# Side-chain requirements for a nanobody against a methyltransferase

A surface of aromatic rings, prolines, exposed backbone and arginines poses a mixed chemical problem: a binder must cover nonpolar groups without stranding the polar ones. The site studied here lay on a class I SAM-dependent methyltransferase, and the binder was a nanobody. All structures and binding effects were computed, and none was measured.

Target sequence: MVTLSPSPEHMPHQQRRIAESFGTDATRYDRTRPHYPRALADAVLDGLDGRRVLDVGIGTGLSALPFRAAGADVVGIEVDERMAEVARSKGFVVETARFEEWDPAGRTFDAVIAGQTWHWVDPDTGARQAARVVRPGGRIALFWNAAEPEPAVASAFARVYRDVDTGLPFTPFATSATTGQDRFLEPAEAGLLRTGDFAPPERLQLAWTATITRQAWLDQVPTNGGHHLIPADQLTLLLNGLGAVVDAHGGTFTMRYTTHATVARRL

Starting nanobody: QLQLVESGGGLVQAGGSMRLSCAASRNIIGAILGWHRQAPGKQRELVAKIDGSSPTYADSVKGRFTISRDNTKNTVYLQMNSLKVEDTAVYYCAAFFELTQDFYWGQGTQVTVSS

Backbone model:
């Protein structure tokens, strides 16, 4: 099979198809991404008198679900209108905005939350904005799911990524996801402390698992960050190789999730 | 949601120098940053990456290329010295977020080294 030139003008169909699929991918994102544990929402809301929650980067609503289930009244902020529409279809009130520039219009909240989001946010501007809208005695909770397939499967997936010429700059699953938590948590915590408006953040880690089917995994993989730029024939080879790993493992595998959170009380 | 935009490419004579820049639309402080390249008819290859302040280079560019980052400007750089015709390629900026296993590409910038 002939590999085309990387120039966009030389590969318009492949690059247009990959680029154009982004617009339909919000529903696919929503069905393929993990939830957050109810225990996270319970921990964040514990001891609060009120239940008004601002969800920064609400996305398709996955981070907000356990908070609403715990009785929170959630308002979401999201920059991507298609993601916001999915969250609205679940009954969430969502304002399309960048958090750093969002006008709270005099509103305050008992908690600010952000799932899979705060690493995008300027740690100083974002922290000052959060301090402005979280009432004294309230909380900010910043959290991320890290996902690792069980070790034998993770090693086998990494070999497939190394063997297929995906063009990815890194080999997914070649390193433990838990080794990167400080890169997200430390800048966020430092930004909160620099405001002078938050008590020292406390970290929380929640471990959980899910059984992943071959079909669900191959549905998810093309939606992972950067995979939309893998040439179509290489993506097919990748999916075939990943599917073969799952088949050799009996058709399903265990995904190990860790929810890493940092939670700070508003002074 | 992250956009990466490369600049600084163009035409340069062999033996010359060029500096590529990549501006990120969002905070990249938590990312491992990299430069890749793809020559006509060839597969994309890693040129350099930087994890925190710790660079790693492909053998073909060691001693000639330097990667650096400025987190306050959300920018990564590639200084390319002693350029060879073999360095002709589209150069892509990349960002990898290890915790979430997500990565992002830029659109690429053409570097052409003439003999």
């Amino acid at each position: 099979m002939v590999t085309l030139s990387p120039s966009p003008e030389h590969m318009p169909h492949q690059q247009r198809r990959i680029a154009e699929s982004f617009g339909t991918d919000a529903t696919r994102y929503d069905r393929t991404r993990p939830h957050y544990p109810r225990a996270l929402a319970d921990a964040v809301l514990d001891g609060l008198d009120g239940r008004r929650v601002l969800d920064v980067g609400i996305g398709t609503g996955l981070s907000a679900l356990p908070f609403r289930a715990a009785g929170a009244d959630v308002v979401g902020i999201e920059v991507d209108e298609r993601m916001a529409e999915v969250a609205r279809s679940k009954g969430f009130v969502v304002e399309t905005a960048r958090f750093e520039e969002w006008d709270p219009a005099g509103r305050t909240f008992d908690a600010v939350i952000a799932g899979q989001t705060w690493h995008w946010v300027d740690p100083d501007t974002g922290a000052r904005q959060a301090a402005r809208v979280v009432r004294p005695g309230g909380r900010i909770a910043l959290f991320w799911n890290a996902a690792e397939p069980e070790p034998a499967v993770a090693s086998a997936f990494a070999r497939v990524y190394r063997d297929v010429d995906t063009g990815l700059p890194f080999t997914p699953f070649a390193t433990s996801a838990t080794t990167g938590q400080d890169r997200f948590l430390e800048p966020a915590e430092a930004g909160l402390l620099r405001t002078g408006d938050f008590a020292p953040p406390e970290r929380l880690q929640l471990a959980w698992t899910a059984t992943i089917t071959r079909q669900a995994w191959l549905d998810q993989v093309p939606t992972n960050g950067g995979h939309h730029l893998i040439p179509a024939d290489q993506l097919t080879l990748l999916l075939n190789g990943l599917g073969a790993v799952v088949d050799a493992h009996g058709g399903t595998f265990t995904m190990r999730y860790t929810t890493h959170a940092t939670v700070a009380r508003r002074l | 949601q992250l956009q990466l935009v490369e600049s600084g490419g163009g035409l340069v004579q062999a033996g010359g120098s060029m500096r590529l820049s990549c501006a990120a639309s969002r905070n990249i402080i938590g990312a491992i940053l990299g430069w890749h390249r793809q020559a006509p008819g060839k597969q994309r290859e890693l040129v350099a990456k930087i994890d925190g302040s710790s660079p790693t280079y492909a053998d073909s560019v060691k001693g000639r290329f330097t990667i650096s980052r400025d987190n306050t400007k959300n920018t990564v750089y590639l200084q390319m010295n002693s350029l060879k015709v073999e360095d002709t390629a589209v150069y892509y900026c990349a960002a990898f977020f290890e915790l979430t296993q997500d990565f992002y590409w830029g659109q690429g910038t053409q570097v052409t080294v003439s003999s």

Residues were numbered sequentially along each chain, not by an antibody scheme. Each round changed the best nanobody so far, called the reference, and was compared with it.

## CDR3 and the target surface around P169

Round 1 combined A94T and F103I in CDR3. A94 had no steady partner, while F103 rested against target L168, P169, G225 and G226. The variant ranked better and became the reference. In a shifted pose, T94 reached target P169, while I103 touched L168, P169, F170 and P172 and formed a backbone hydrogen bond with G226. Fuller coverage of this nonpolar loop may have helped, although neither change was isolated.

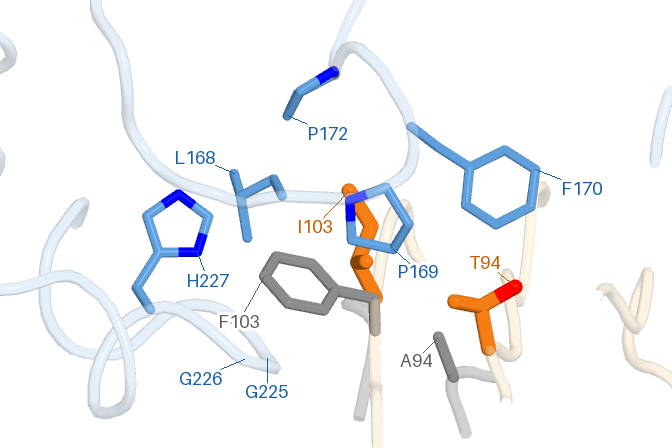
A94T and F103I beside target P169, F170 and G226, with old side chains gray, new ones orange and target residues blue. Each close-up shows one of several predicted models, with close polar atoms joined by dashes; the text goes by what most predictions agree on, which may be fewer bonds.

In round 2, D102V replaced a CDR3 aspartate that hydrogen-bonded to the backbone of target G225. Computed binding went down sharply, and the reference stood. The variant could not be placed reliably on the target, so valine's inability to make that bond was only a possible cause.

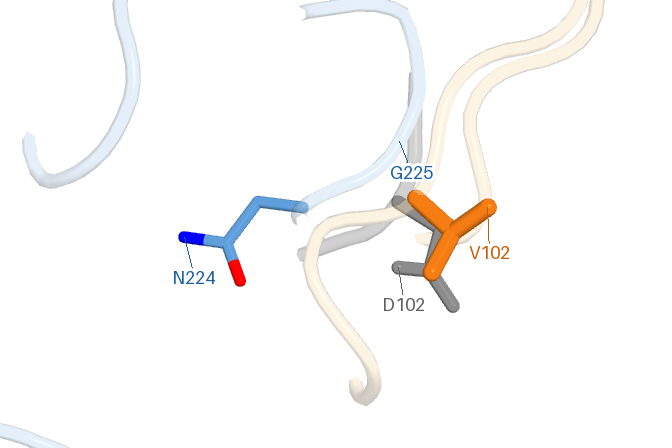
D102V near target N224 and G225.

Round 3 tested F96I, at a CDR3 ring lying against target F170. It ranked far lower and was dropped. Isoleucine touched target P169 and F170, but the nanobody moved. Although binder I103 gained target G225, binder T94 left P169, and binder E98 and Q101 lost hydrogen bonds to target T175 and F173. The ring probably helped position the whole loop.

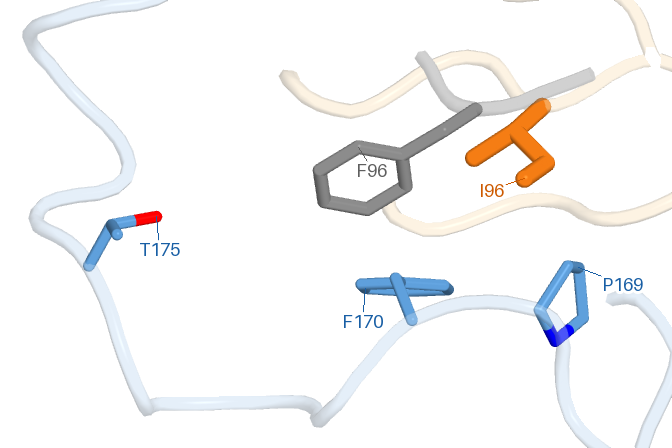
F96I with target P169, F170 and T175.

## CDR3 and CDR1 at the aromatic patches

Round 4 introduced T100I in CDR3, where threonine touched target F184. The change was expected to enhance affinity and was carried forward. Isoleucine kept that contact and added target W144, suggesting that a larger, wholly nonpolar side chain better suited these two rings.

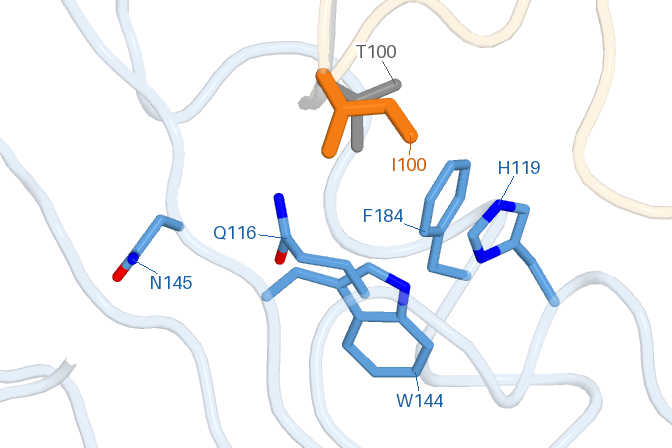
T100I beside target W144 and F184.

Round 5 paired N27H and I32V in CDR1. N27 touched target W120 and hydrogen-bonded to the backbone of H119 and V121, while I32 lay against target R183. The pair ranked worse and was discarded. V32 retained its partner, while H27, in an altered pose, spread along target W120 to P123 with a backbone bond to W120. The bulkier ring may have fitted poorly, but the shorter valine could also have contributed.

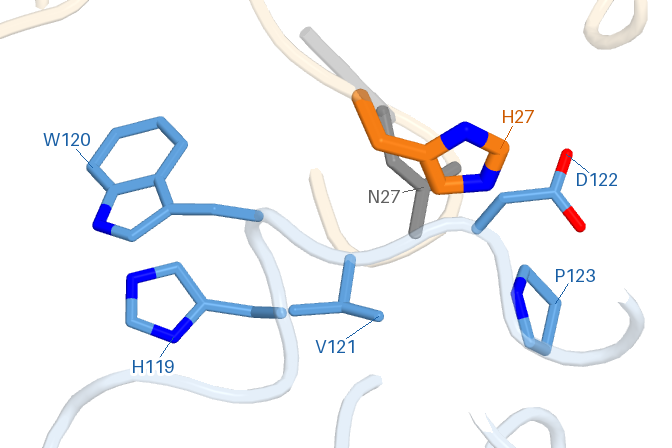
N27H along target H119 to P123.

In round 6, F96A removed the binder ring that met target F170. This was predicted to be severely damaging. Alanine held no steady contact and the pose moved, bringing binder Q101 against target F173. Together with F96I, this suggested that the site favored an aromatic ring, and F96 stayed.

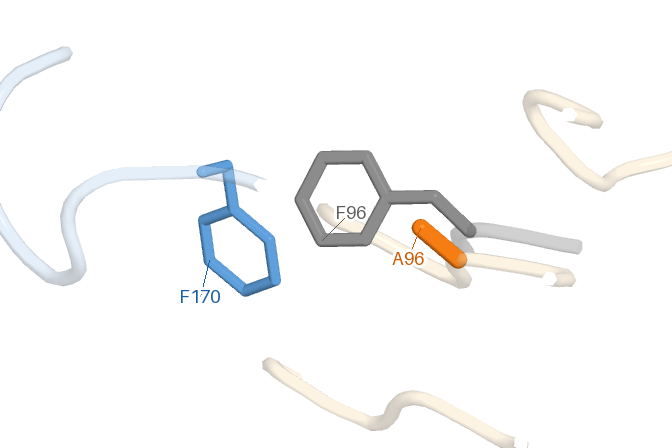
F96A opposite target F170.

Round 7 made L99N in CDR3, where leucine sat among target W144, A146, Q181, F184 and H260. Computed binding was essentially unchanged, and the reference kept leucine. Asparagine settled against target G180, R183 and F184 in a new pose, in which binder H36 left target P169 and the backbone of binder S25 bonded to target R98. The rearrangement may have offset the lost nonpolar packing.

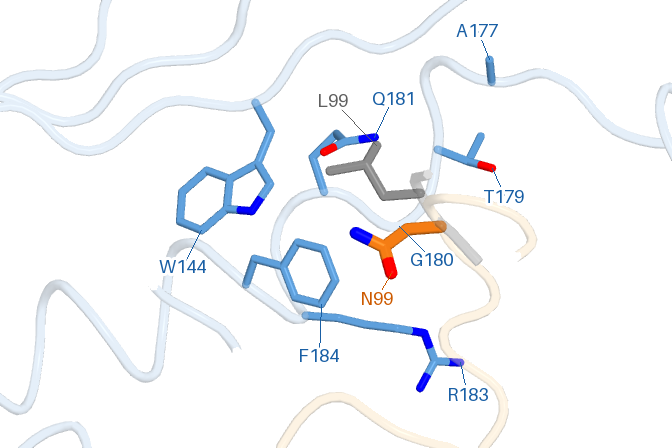
L99N among target W144, G180, R183 and F184.

## The contacts near P187 and F170

Round 8 shortened two isoleucines, with I29S in CDR1 and I103A in CDR3. The first had touched target P187, and the second P169 and F170. The variant ranked lower and was set aside. Serine only grazed target R183 and P187, whereas alanine kept both partners and formed a backbone bond with G226. Lost packing at position 29 was thus a plausible, unproven cause.

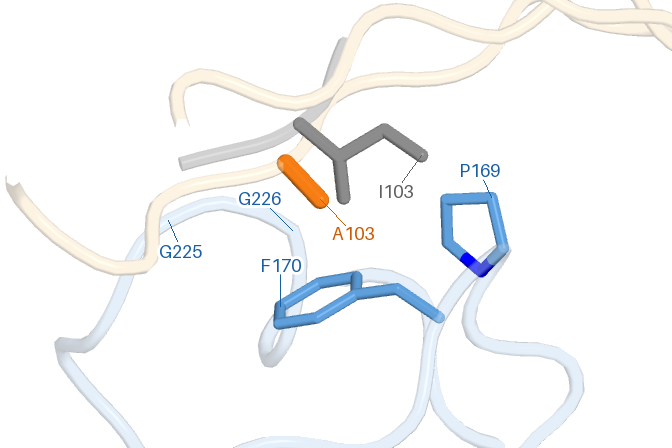
I103A near target P169, F170 and G226.

Round 9 combined I29L, again at target P187, with Q101K, at a CDR3 glutamine that skimmed target P172, F173 and T175. Computed binding went down, and neither change was kept. The pose shifted, with leucine touching target P123 and P187 and lysine brushing T175, A177 and G225. These contacts did not explain the decline.

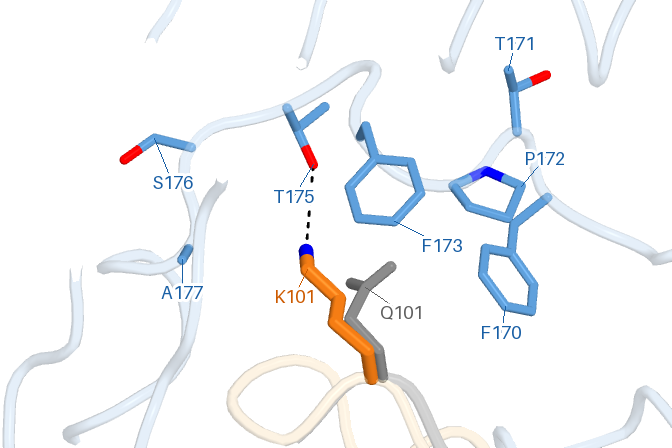
Q101K beside target P172, F173, T175 and A177.

Round 10 made G30A in CDR1 together with I103F. Glycine had only faint contact with target R183 and F184, and I103 lay on target P169 and F170. The pair ranked higher and became the reference. In an adjusted pose, alanine rested on target F184, while phenylalanine kept both partners and made a backbone bond with G226. The added methyl may have filled a small gap, but the credit could not be divided.

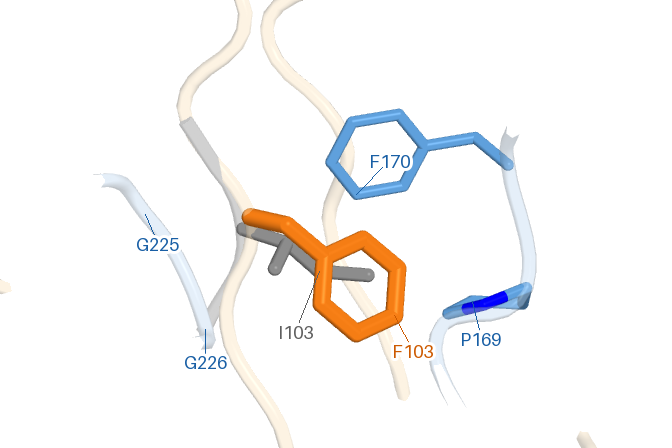
I103F with target P169, F170 and G226.

## The surface from W120 to F184

In round 11, L99I moved the branch point of a side chain surrounded by target W144, A146, G180, Q181, F184 and H260. It was expected to reduce affinity, so leucine remained. Isoleucine lost target W144 and G180, and binder E98 lost target T179. Since asparagine, which branches like leucine, had been tolerated, shape seemed to matter more than hydrophobicity alone.

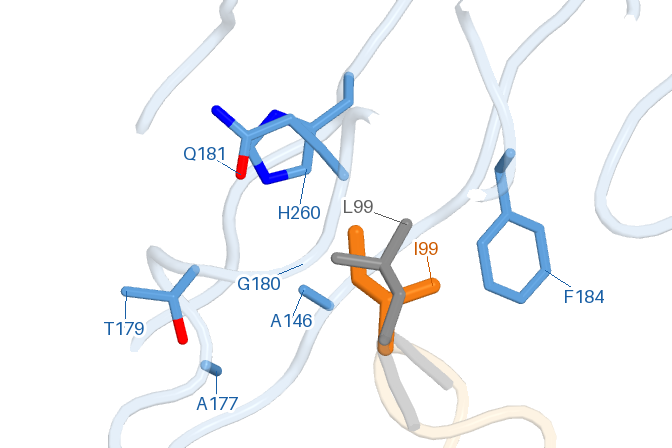
L99I among target A146, Q181, F184 and H260.

Round 12 joined F97D and I100T in CDR3. F97 contacted target H119, W120 and F184, and I100 contacted target W144 and F184. The variant ranked far worse and was rejected. Aspartate kept only H119, with a hydrogen bond, and threonine scarcely reached target Q116. The pose moved, and binder I32, E98 and L99 also lost contacts. A polar bond apparently could not replace the packing against the aromatic cluster.

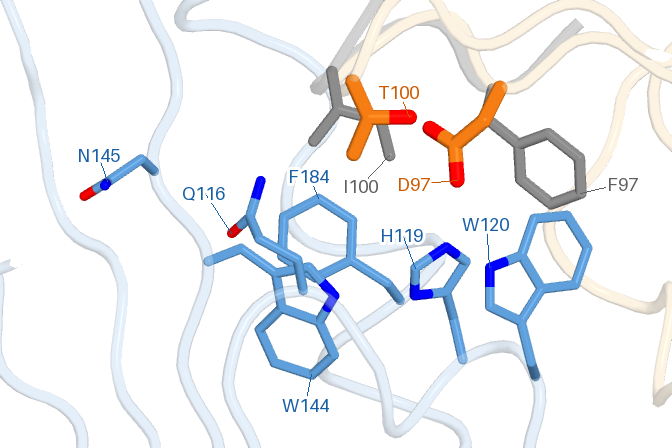
F97D and I100T facing target H119, W120, W144 and F184.

In round 13, N27G removed a side chain that lay against target W120 and V121 and bonded to the backbone of H119 and V121. The change was predicted to be tolerated, with no clear gain, and the reference stood. Glycine made a backbone bond to target W120, which may have compensated without adding histidine's bulk.

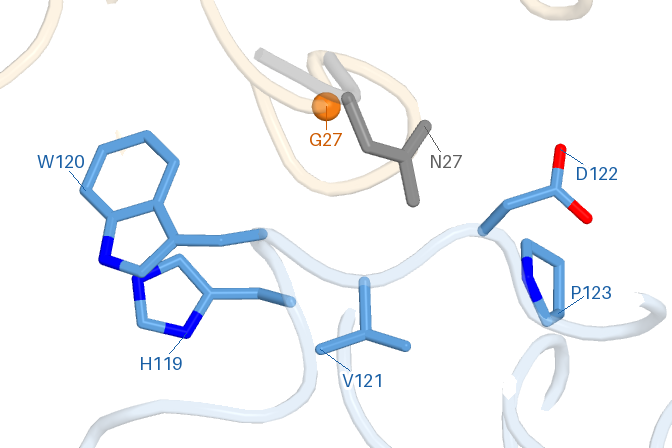
N27G beside target H119, W120 and V121.

Round 14 paired R26Y and A30M in CDR1. R26 lay on target W120, close to the like charge of target R98, and A30 touched target F184. The pair ranked lower and was not retained. Tyrosine met R98 and W120, methionine reached target H119, F184, P187 and A188, and binder N27 gained target D122. Crowding at position 30 may have outweighed any relief of charge repulsion.

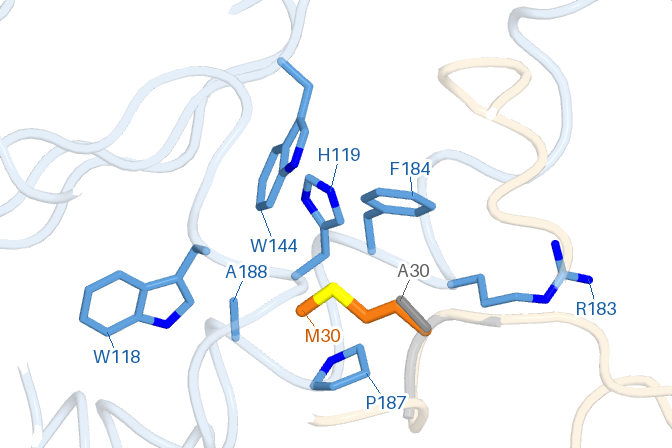
A30M among target H119, F184, P187 and A188.

Round 15 combined R26Y, at the arginine on target W120, with L99Q, at the leucine enclosed by target W144, F184 and their neighbors. Computed binding went down, leaving the reference in place. Tyrosine again met target R98 and W120. In a shifted pose, glutamine bonded to the backbone of target G180 but left W144, A146 and H260, and binder I100 also lost W144. The longer amide may have fitted poorly, although R26Y could have shared the blame.

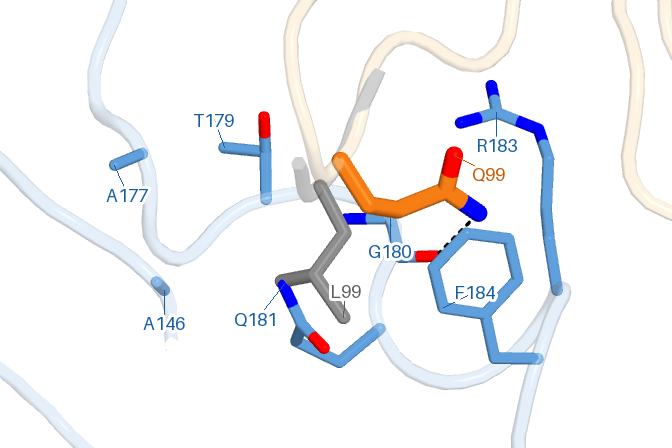
L99Q near target G180, Q181, R183 and F184.

Round 16 tested A30I alone, at the methyl resting on target F184. It was predicted to be strongly damaging, and alanine stayed. Isoleucine touched target H119, R183, F184 and P187, so wider contact did not mean a better fit. The space probably accommodated a bulky, branched side chain poorly.

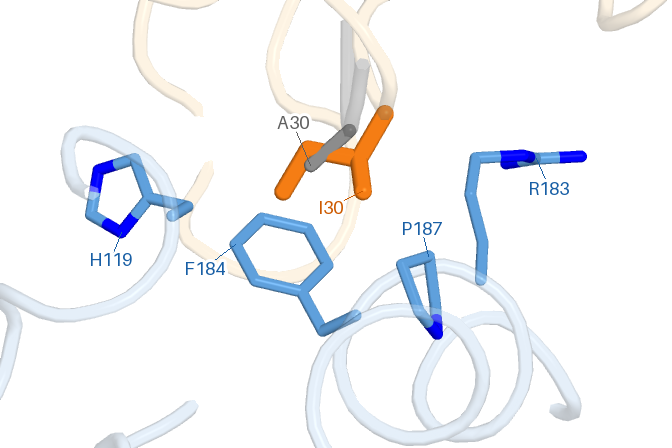
A30I with target H119, R183, F184 and P187.

Round 17 combined F97D with E98L in CDR3. F97 lay against target H119, W120 and F184, while E98 touched target T179 and formed a salt bridge with R183. The variant ranked far lower and was discarded. In the displaced pose, aspartate only grazed target R183 and L98 turned to target F170. CDR1 gained contacts, but binder L99 lost target G180, Q181 and H260. Losing the ring, the salt bridge or both was the likely cause.

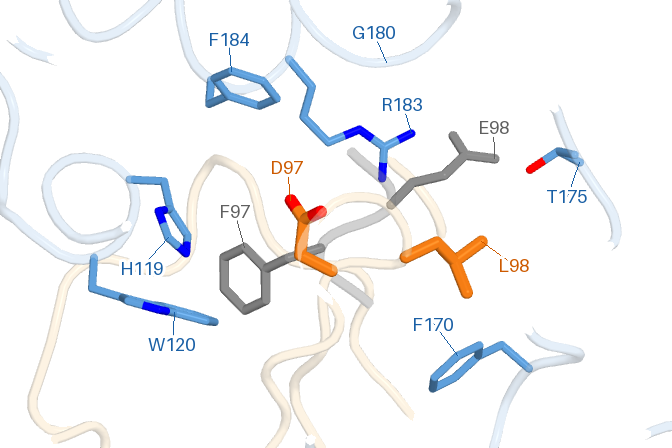
F97D and E98L near target H119, W120, F170, R183 and F184.

## What the target favored

The best design was the reference from round 10, which ranked far better than the start and had a confidently predicted interface. It carried G30A, A94T and T100I, with position 103 back at phenylalanine.

Final nanobody: QLQLVESGGGLVQAGGSMRLSCAASRNIIAAILGWHRQAPGKQRELVAKIDGSSPTYADSVKGRFTISRDNTKNTVYLQMNSLKVEDTAVYYCTAFFELIQDFYWGQGTQVTVSS

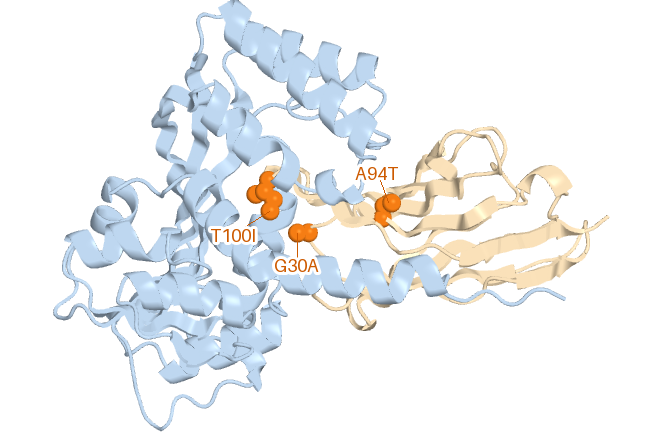
The final complex, with the target pale blue, the binder pale orange and side chains that differ from the start as orange spheres.

The predictions favored nonpolar CDR3 side chains on two target patches. Binder F97, L99 and I100 covered the cluster of target H119, W120, W144 and F184. Binder F96 and F103, supported by framework H36 and W105, covered target P169 and F170. Position 96 favored its aromatic ring, whereas both phenylalanine and isoleucine at 103 appeared in improved designs. In CDR1, the favored combination placed isoleucine at 29 against target P187 and a small alanine at 30 against target F184.

The best design also paired binder D51 and E98 with target R183, although neither salt bridge was tested alone, and it retained D102. Glycine at binder position 27 and asparagine at 99 were tolerated without gain. The predictions argued against valine at 102, bulk at 30, isoleucine at 99, removal of the ring at 96, and combinations that put aspartate in place of F97.